# Fitting a nanobody to an XRE-family transcriptional regulator

A surface that mixes oily side chains with charged ones poses an awkward problem: a binder must cover the nonpolar parts without leaving polar groups stripped of water and unpaired. This site, on an XRE-family transcriptional regulator from Anaeromyxobacter, had just such a mixture, and the binder was a nanobody. Every structure and binding change described here was computed by a predictive model rather than measured.

Target sequence: MKVNDRLRAQRTKLGLTDAEVASGAQLSRDEFRDLEQHEDEAVHVLHLRNLRLLCEVLGVDALDLLGIPCASCAGSDVGRSRGGRHDVVRERRVALGLSQADLADRIGFEAGVVDDIERDPDYLERWSAGLVLSLAEVLAVPPQVLLDVRCPKCGR

Starting nanobody: DVQLVESGGGSVQAGGSLRLSCAASGKLSGYFMMGWFRQAPGKEREGVAAGYSFYGFTYYADSVKGRFTVSLDNAENTVYLQMNSLKPEDTALYYCAAERLDPTSSLYYWNPDYWGQGTQVTVSS

Modelled complex:
């Protein structure tokens, strides 16, 4: 089932209007309507912060909505850092032998973008989930770490 | 540094079809939008359709929805506009446009950095 169909089904199940869901997710009604009409906008257009609020309003798990298996339930270490996801990015970049400019080039952005990621644990909240997934792939870390979401089954 | 080259314009009778293409030369990589504006004589330039290198979003002006389809080939950095069921009102100079994006850019507001020279589309009744 596509992400947009899952959103519509869950809203309908809860008996919520598009306006009520939009308000809870801090979206305009038109923005939320677009999320229901276009397959992957929740993944690729919507900022992670709004996706998080949308999941809360609809009572859905973000990893499940995005089709991402929990790394811990699959038998891998999640690899969280005490300081949070911005430290994970820095630590993995250094472990890979990459400068900030090298990583920026690999992910297709200006060099200052990596500095912003590594200095501010909330910078990625203004990224789409799809872009965060791409970053996680380049760094070879579980997406749940950079999305900053916990698995509902194991808590990791 | 980036140059946009349009092709595919021409003359067609109402109800006909045309396909525009626009190739970007130079370094347009990473996260970007490409698309089309048009300007009819005596009118303001208007956005027609756009897509971006990271998929999931396309824009269409209301006047072309259902008739025009935009597509972006990331490997070739080429955007296409398939125009079906053309009307005389679609007669205009069509411009290719592109915008470099950062990861926090709003996709609901389009502010192109690069423009092509334009290709003429003429639809006769």
């Amino acid at each position: 089932m596509k992400v947009n169909d899952r959103l519509r089904a869950q809203r309908t199940k809860l008996g919520l209007t598009d306006a009520e869901v939009a308000s809870g997710a801090q979206l305009s009604r038109d923005e939320f309507r677009d999320l229901e009409q276009h397959e992957d906008e929740a993944v690729h257009v919507l900022h992670l912060r709004n996706l998080r609020l949308l999941c809360e309003v609809l009572g859905v798990d973000a990893l499940d909505l995005l089709g991402i298996p929990c790394a811990s339930c699959a038998g891998s270490d999640v690899g969280r850092s005490r300081g949070g996801r911005h430290d994970v990015v820095r630590e993995r970049r250094v472990a890979l032998g990459l400068s900030q400019a090298d990583l920026a080039d690999r992910i297709g952005f200006e060099a200052g973008v990596v500095d912003d990621i590594e200095r501010d644990p909330d910078y990625l909240e203004r990224w789409s989930a799809g872009l965060v997934l791409s970053l996680a792939e380049v760094l070879a870390v579980p997406p749940q770490v950079l999305l900053d979401v916990r698995c509902p089954k194991c808590g990791r | 540094d980036v140059q946009l080259v349009e092709s595919g314009g021409g003359s067609v009778q109402a109800g006909g079809s045309l396909r525009l293409s626009c190739a970007a030369s130079g370094k347009l990589s990473g996260y970007f939008m490409m698309g089309w504006f048009r300007q009819a004589p005596g009118k303001e330039r208007e956005g027609v359709a756009a897509g971006y290198s990271f998929y999931g979003f396309t824009y269409y002006a209301d006047s072309v929805k259902g008739r025009f389809t935009v597509s972006l080939d990331n490997a070739e950095n080429t955007v296409y506009l398939q125009m079906n069921s053309l009307k005389p009102e679609d007669t205009a100079l069509y411009y290719c446009a592109a915008e470099r994006l950062d990861p926090t850019s709003s996709l609901y507001y389009w502010n192109p950095d690069y423009w092509g020279q334009g290709t003429q589309v003429t639809v006769s009744s």

Numbering runs sequentially along each chain, with no antibody scheme applied. Each variant was made from, and compared with, the best design so far, called the parent. Substitutions always refer to the binder.

## CDR3 and the target's aromatic residues

Asp102 to Glu, in CDR3, was predicted to be neutral for binding. Both acids only grazed target Phe109, so the extra methylene apparently found nothing useful to reach. The parent was retained.

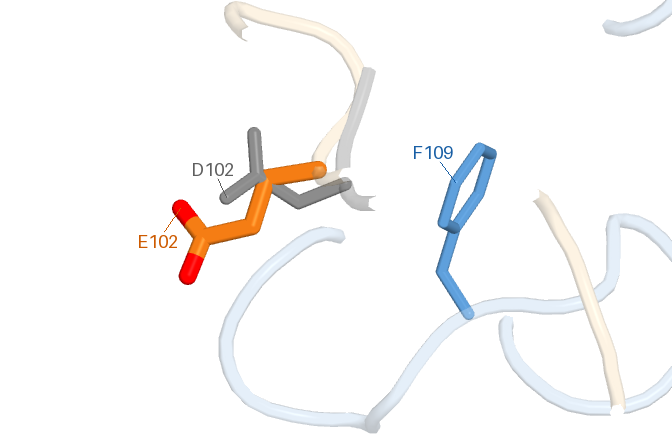
Asp102 to Glu beside target Phe109, with the old side chain gray, the new one orange and target residues blue. The close-ups each come from a single predicted structure, whose polar contacts are dashed; the text follows the consensus of the predictions, so the two can differ.

The Thr104 to Lys variant had a looser predicted grip than the parent. This CDR3 threonine had rested against target Tyr123 and Arg126, whereas the variant could not be placed reliably. A long, positive side chain may have been a poor neighbor for the arginine. Thr104 stayed.

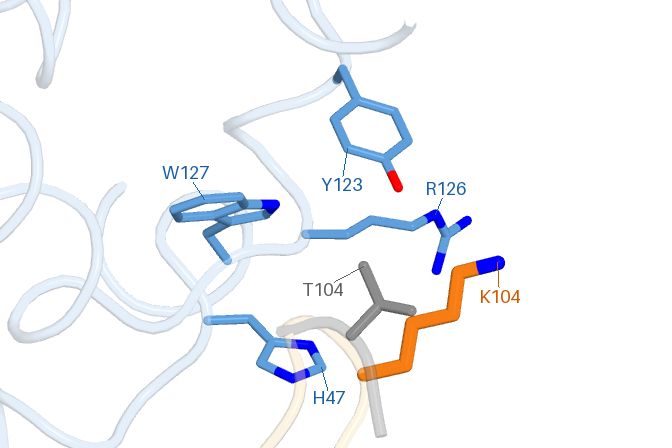
Thr104 to Lys with target His47, Tyr123, Arg126 and Trp127.

When Tyr52 to Asn in CDR2 and Thr104 to Val were introduced together, modelled binding weakened. Binder Tyr52 had made no lasting target contact, Thr104 had lain against target Tyr123 and Arg126, and the new complex was uncertain. Valine keeps threonine's shape but lacks its hydroxyl; either that loss or a disturbance of CDR2 could have mattered. Neither substitution was kept.

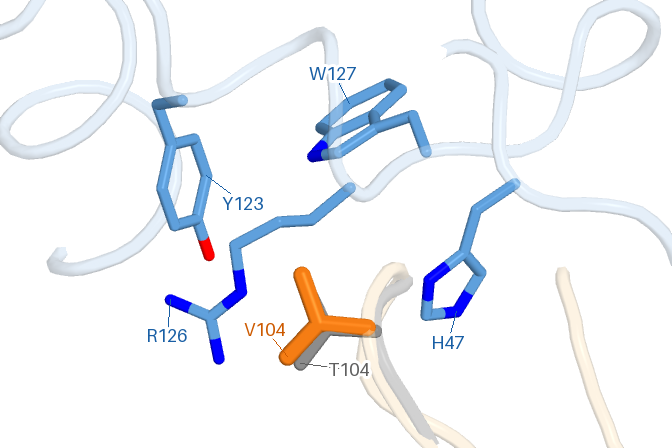
Thr104 to Val with target His47, Tyr123, Arg126 and Trp127.

The thing to know about Pro103 to Asp was that it weakened the predicted interaction. This CDR3 proline had nestled against target Phe109, Val113 and Trp127, and no dependable binding mode emerged without it. Aspartate probably brought an unwelcome charge to a nonpolar patch while also loosening the loop's backbone. The proline remained.

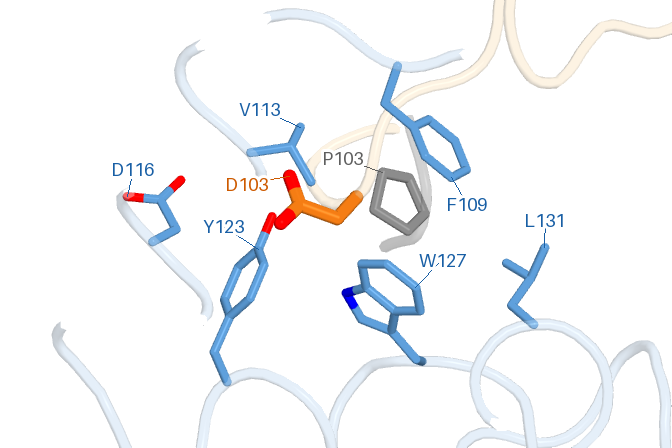
Pro103 to Asp, overlaid on the parent's pose, with target Phe109, Val113 and Trp127.

## The surface around target Val45

With Phe57 to Tyr in CDR2 and Tyr108 to Phe in CDR3, the binder was expected to bind more avidly. Binder residue 57, previously against target Val45 alone, now also met Asp40, Glu41 and His44. Binder residue 108 kept target Glu31 and Val45 and added Leu35 and Leu46. Elsewhere, binder Tyr55 reached target Leu131, and binder Tyr109 gained a hydrogen bond to target Glu31.

In effect, a hydroxyl had been added in polar surroundings and removed from oilier ones. That made chemical sense, although the two contributions could not be separated. This variant became the parent.

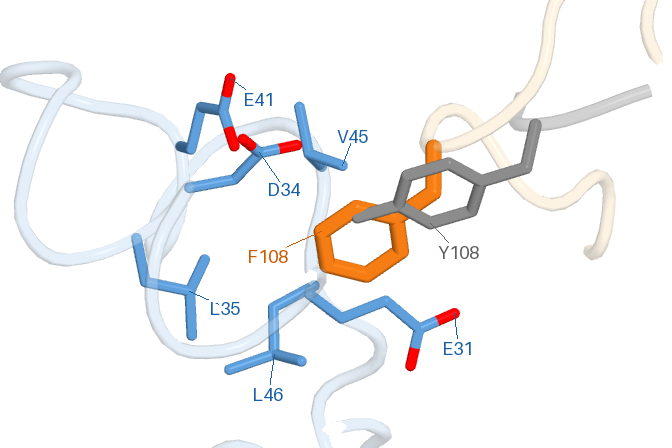
Tyr108 to Phe with target Glu31, Leu35, Val45 and Leu46.

Tyr31 to Leu in CDR1, combined with Tyr57 to Asn, probably impaired binding, according to the model. Binder Leu31 preserved a main-chain hydrogen bond with target Gly108 and contact with Phe109, but lost Leu131. Binder Asn57 hydrogen-bonded to target His44 while giving up Asp40, Glu41 and Val45. The bond from binder Tyr109 to target Glu31 also disappeared. A new hydrogen bond seemingly could not repay the lost coverage, and both tyrosines stayed.

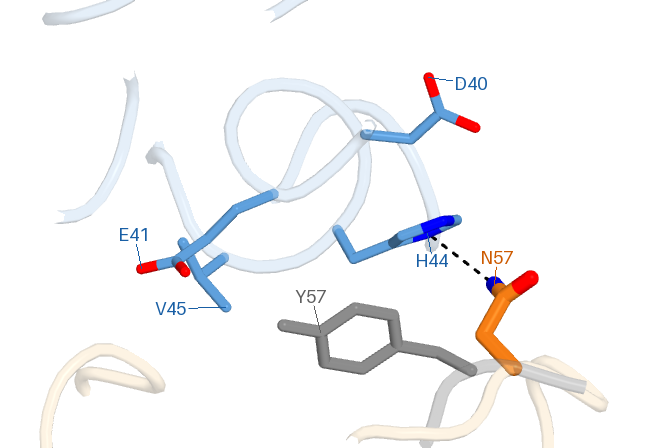
Tyr57 to Asn with target Asp40, Glu41, His44 and Val45.

Applied to the same parent, Phe108 to Trp was predicted to make little difference. The larger ring still touched target Glu31, Leu35 and Val45, but exchanged Leu46 for Asp34. Binder Tyr55 gained a hydrogen bond to the backbone of target Leu131, while the backbone of binder Ser105 lost one to target His47. Gains and losses appeared to cancel, and phenylalanine was retained.

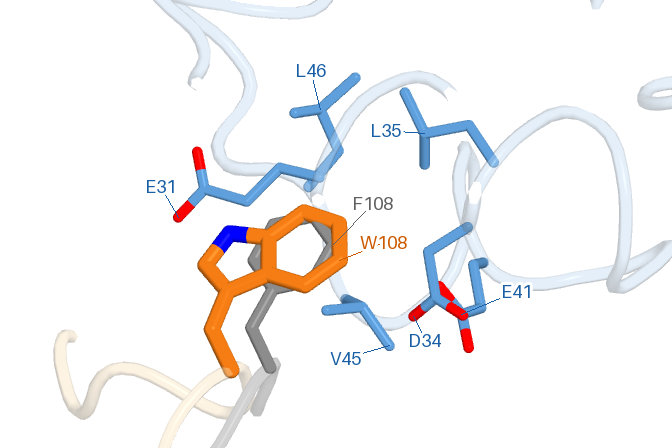
Phe108 to Trp with target Glu31, Asp34, Leu35, Val45 and Leu46.

## CDR2 and the surface around target Leu131

The variant pairing Phe54 to Tyr in CDR2 with Pro103 to Asn had a far looser predicted grip. In the parent, binder Phe54 had leaned on target Ile107, and Pro103 on target Phe109, Val113 and Trp127. The variant had no trustworthy placement. Both substitutions added polarity at nonpolar contacts; the earlier aspartate result cast suspicion on losing the proline, without clearing the tyrosine. Both were discarded.

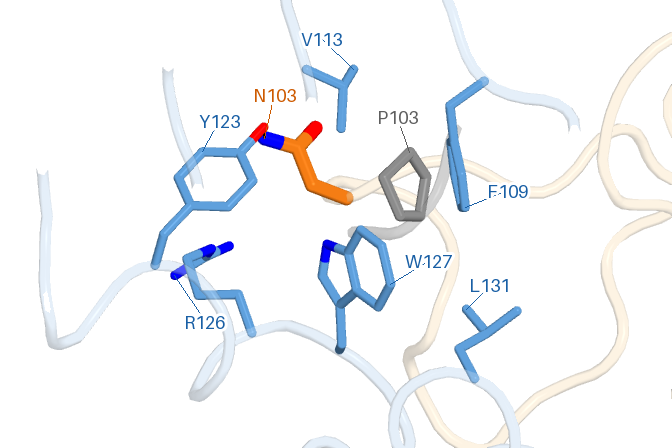
Pro103 to Asn with target Phe109, Val113 and Trp127.

When Phe54 to Glu and Leu107 to Glu, the latter in CDR3, went in together, predicted binding weakened sharply. The original side chains had covered target Ile107 and Val45, respectively, and the model could not settle on a complex without them. Pressing carboxylates against hydrocarbon costs hydration and returns little, a plausible problem at either position. The parent stood.

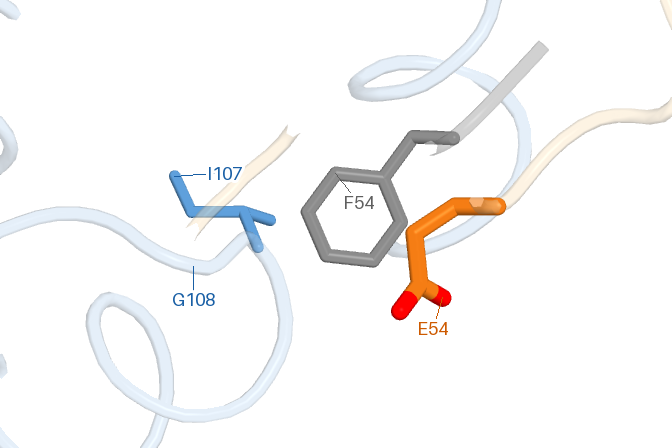
Phe54 to Glu with target Ile107 and Gly108.

Tyr55 to Met, in CDR2, strengthened the computed interaction. Methionine kept the tyrosine's contacts with target Gly130 and Leu131 and added His44. Binder Phe54 also reached target Phe109, and binder Gly30 formed a main-chain hydrogen bond with target Gly108. Removing a bulky ring may have let the neighboring loops settle more comfortably. Met55 was carried forward.

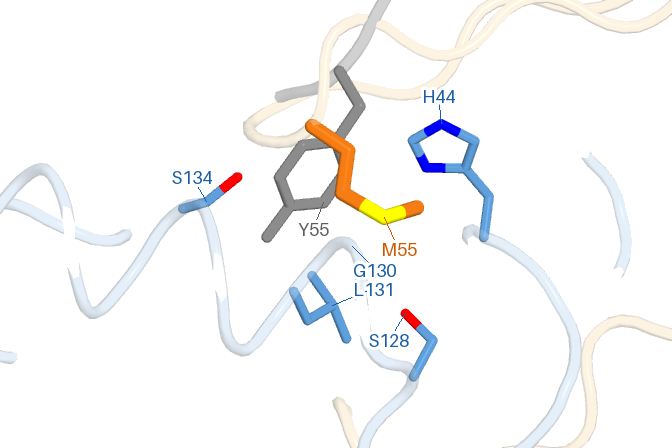
Tyr55 to Met with target His44, Gly130 and Leu131.

With Phe54 to Val, the model suggested that the binder might well bind more avidly again. Phenylalanine had by now spread across target Ile107, Phe109, Leu131 and Ser134. Valine kept only Phe109 and Leu131, and the hydrogen bond from binder Gly30 was lost. The contacts did not explain the gain, though a compact nonpolar group may simply have fitted with less strain. Val54 joined the parent.

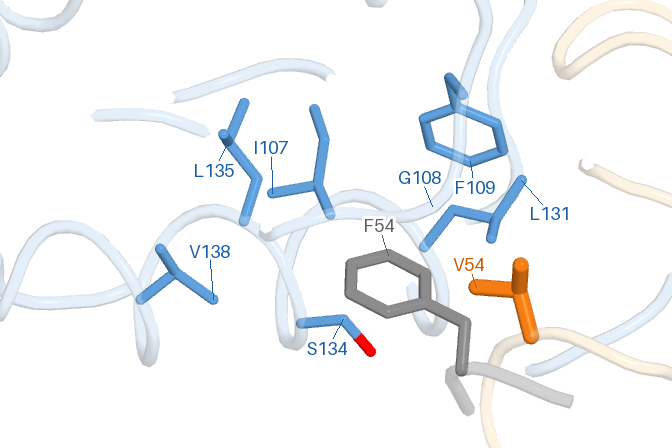
Phe54 to Val with target Ile107, Phe109, Leu131 and Ser134.

Tyr52 to Phe together with Met55 to Asp probably improved binding, by the model's estimate. Neither ring at binder position 52 touched the target consistently. Binder Met55 had lain against target Gly130 and Leu131; Asp55 kept Leu131 and formed a hydrogen bond to His44. Having a polar partner may have made a charge acceptable here, although an indirect effect of Phe52 could not be excluded. Both substitutions were adopted.

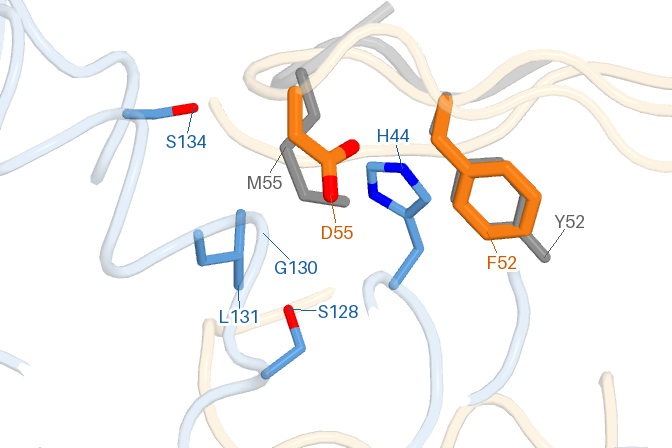
Met55 to Asp and Tyr52 to Phe, with target His44, Gly130 and Leu131.

## CDR3 near target His47 and Glu31

Applied to this parent, Pro103 to Asn with Thr104 to Arg was predicted to be highly detrimental. The proline had sat against target Phe109, Val113 and Trp127. The threonine had touched target Tyr123 and Arg126, with its backbone hydrogen-bonded to His47. No reliable complex was found for the variant, which plausibly suffered both from polarity on the aromatic patch and from a positive charge near target Arg126. Neither substitution was kept.

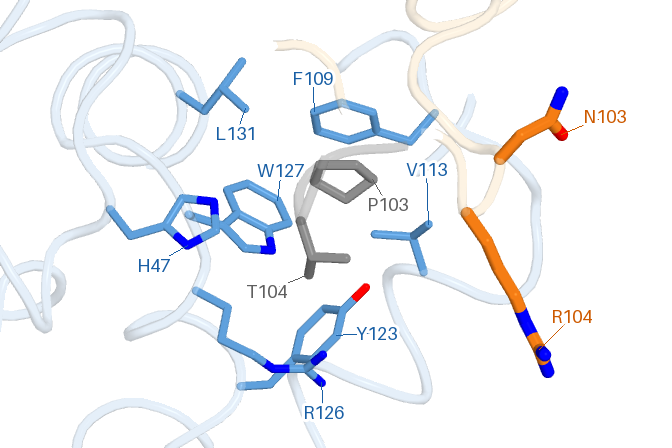
Pro103 to Asn and Thr104 to Arg, overlaid on the parent's pose, with target Phe109, Tyr123, Arg126 and Trp127.

The Tyr109 to Thr variant's predicted grip was about as tight as before. This CDR3 tyrosine had both touched and hydrogen-bonded to target Glu31, while threonine made no persistent contact. The bond was perhaps worth little because water could take its place. The parent kept Tyr109.

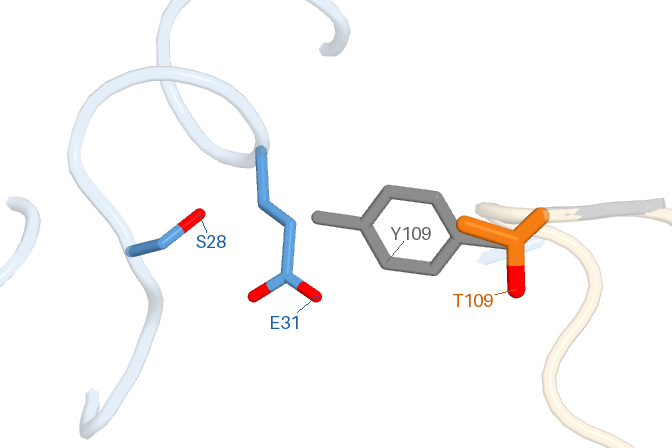
Tyr109 to Thr with target Ser28 and Glu31.

When Ser105 to Asp was introduced in CDR3, computed binding stayed about the same. The hydrogen bond to target His47 survived, as was reasonable for a bond made by the binder's backbone. Binder Asp55 picked up target Gly130, and binder Tyr109 no longer lay against target Glu31. The side chain at 105 seemed to matter little, and serine stayed.

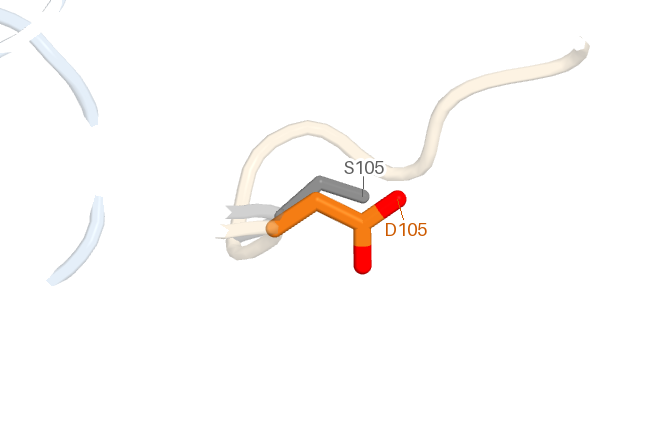
Close-up of Ser105 to Asp, with no target residue near enough to be drawn.

## CDR1 beside target Gly108

Tyr31 to Phe, combined with Glu99 to Gln in CDR3, weakened the predicted interaction. Binder Phe31 kept the main-chain bond to target Gly108 and the contacts with Phe109 and Leu131. Binder residue 99 had no stable target contact in either form, and binder Phe108 gained target Glu41. These contacts offered no explanation for the decline, and both substitutions were dropped.

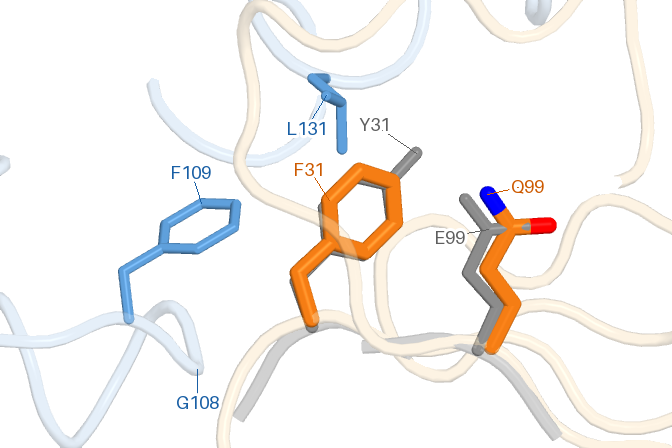
Tyr31 to Phe and Glu99 to Gln, with target Gly108, Phe109 and Leu131.

With Tyr31 to Val and, in CDR3, Ser106 to Leu, the binder was expected to bind much less avidly. Binder Val31 held on to target Phe109 but lost Leu131 and the main-chain bond to Gly108. Binder Leu106 pressed against target His47, which serine had only brushed, and the backbone bond from binder Ser105 to that histidine vanished. Binder Val54 also lost target Gly108 and Phe109. Shrinking one side chain, enlarging the other, or both may have shifted the loops. The parent was retained.

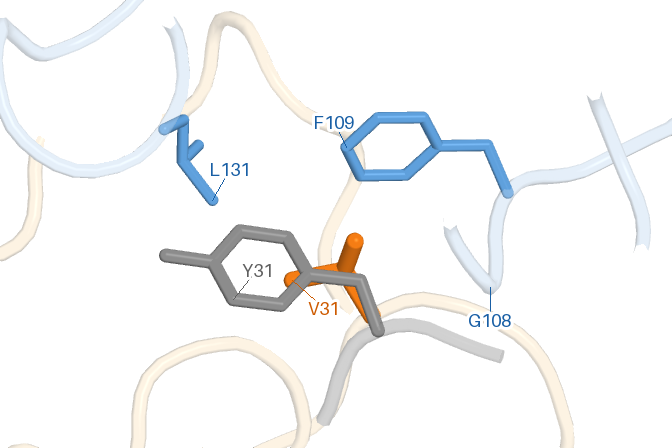
Tyr31 to Val with target Gly108, Phe109 and Leu131.

## What this target wants from a binder

The best design carried Tyr52 to Phe, Phe54 to Val, Tyr55 to Asp (by way of Met), Phe57 to Tyr and Tyr108 to Phe. It was predicted to bind far better than the starting nanobody, with a confidently modelled interface.

Final nanobody: DVQLVESGGGSVQAGGSLRLSCAASGKLSGYFMMGWFRQAPGKEREGVAAGFSVDGYTYYADSVKGRFTVSLDNAENTVYLQMNSLKPEDTALYYCAAERLDPTSSLFYWNPDYWGQGTQVTVSS

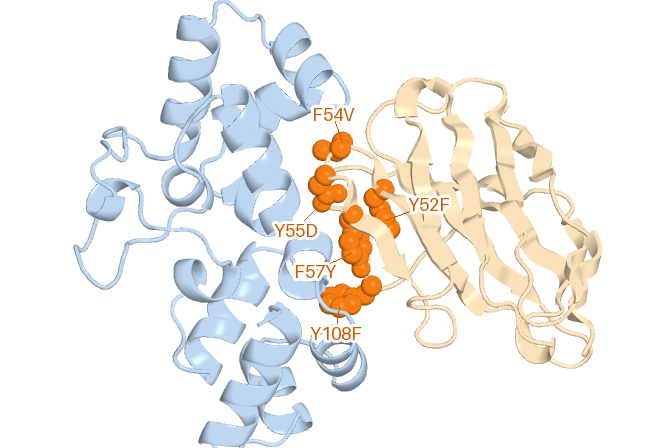
The whole final complex, with the target pale blue, the binder pale orange and side chains that differ from the start as orange spheres.

The predictions favored keeping binder Pro103 against target Phe109, Val113 and Trp127, and Thr104 beside target Tyr123 and Arg126. They also favored binder Tyr31 over target Phe109 and Leu131, although it was only ever replaced alongside another residue. Backbone hydrogen bonds tied binder residue 31 to target Gly108, and residues 104 and 105 to target His47.

In CDR2, the predictions favored a compact nonpolar side chain at 54 and something smaller than tyrosine at 55, with Asp55, accompanied by Phe52, faring best and pairing with target His44. Target Val45 was best covered by binder Tyr57, Leu107 and Phe108, with tryptophan at 108 offering no advantage. Binder Tyr59 against target His38, and a hydrogen bond from framework Asp62 to target Gln37, completed the interface but went untested. Binder positions 102, 105 and 109 each tolerated the one alternative tried.

The predictions argued most directly against an acid at binder position 103 and a long positive side chain at 104. From paired substitutions, they also cautioned against acids at 54 and 107, small replacements at 31 and 57, and extra bulk at 106. Overall, they favored well-fitted nonpolar groups on the oily patches and charges only where water or a polar partner was available.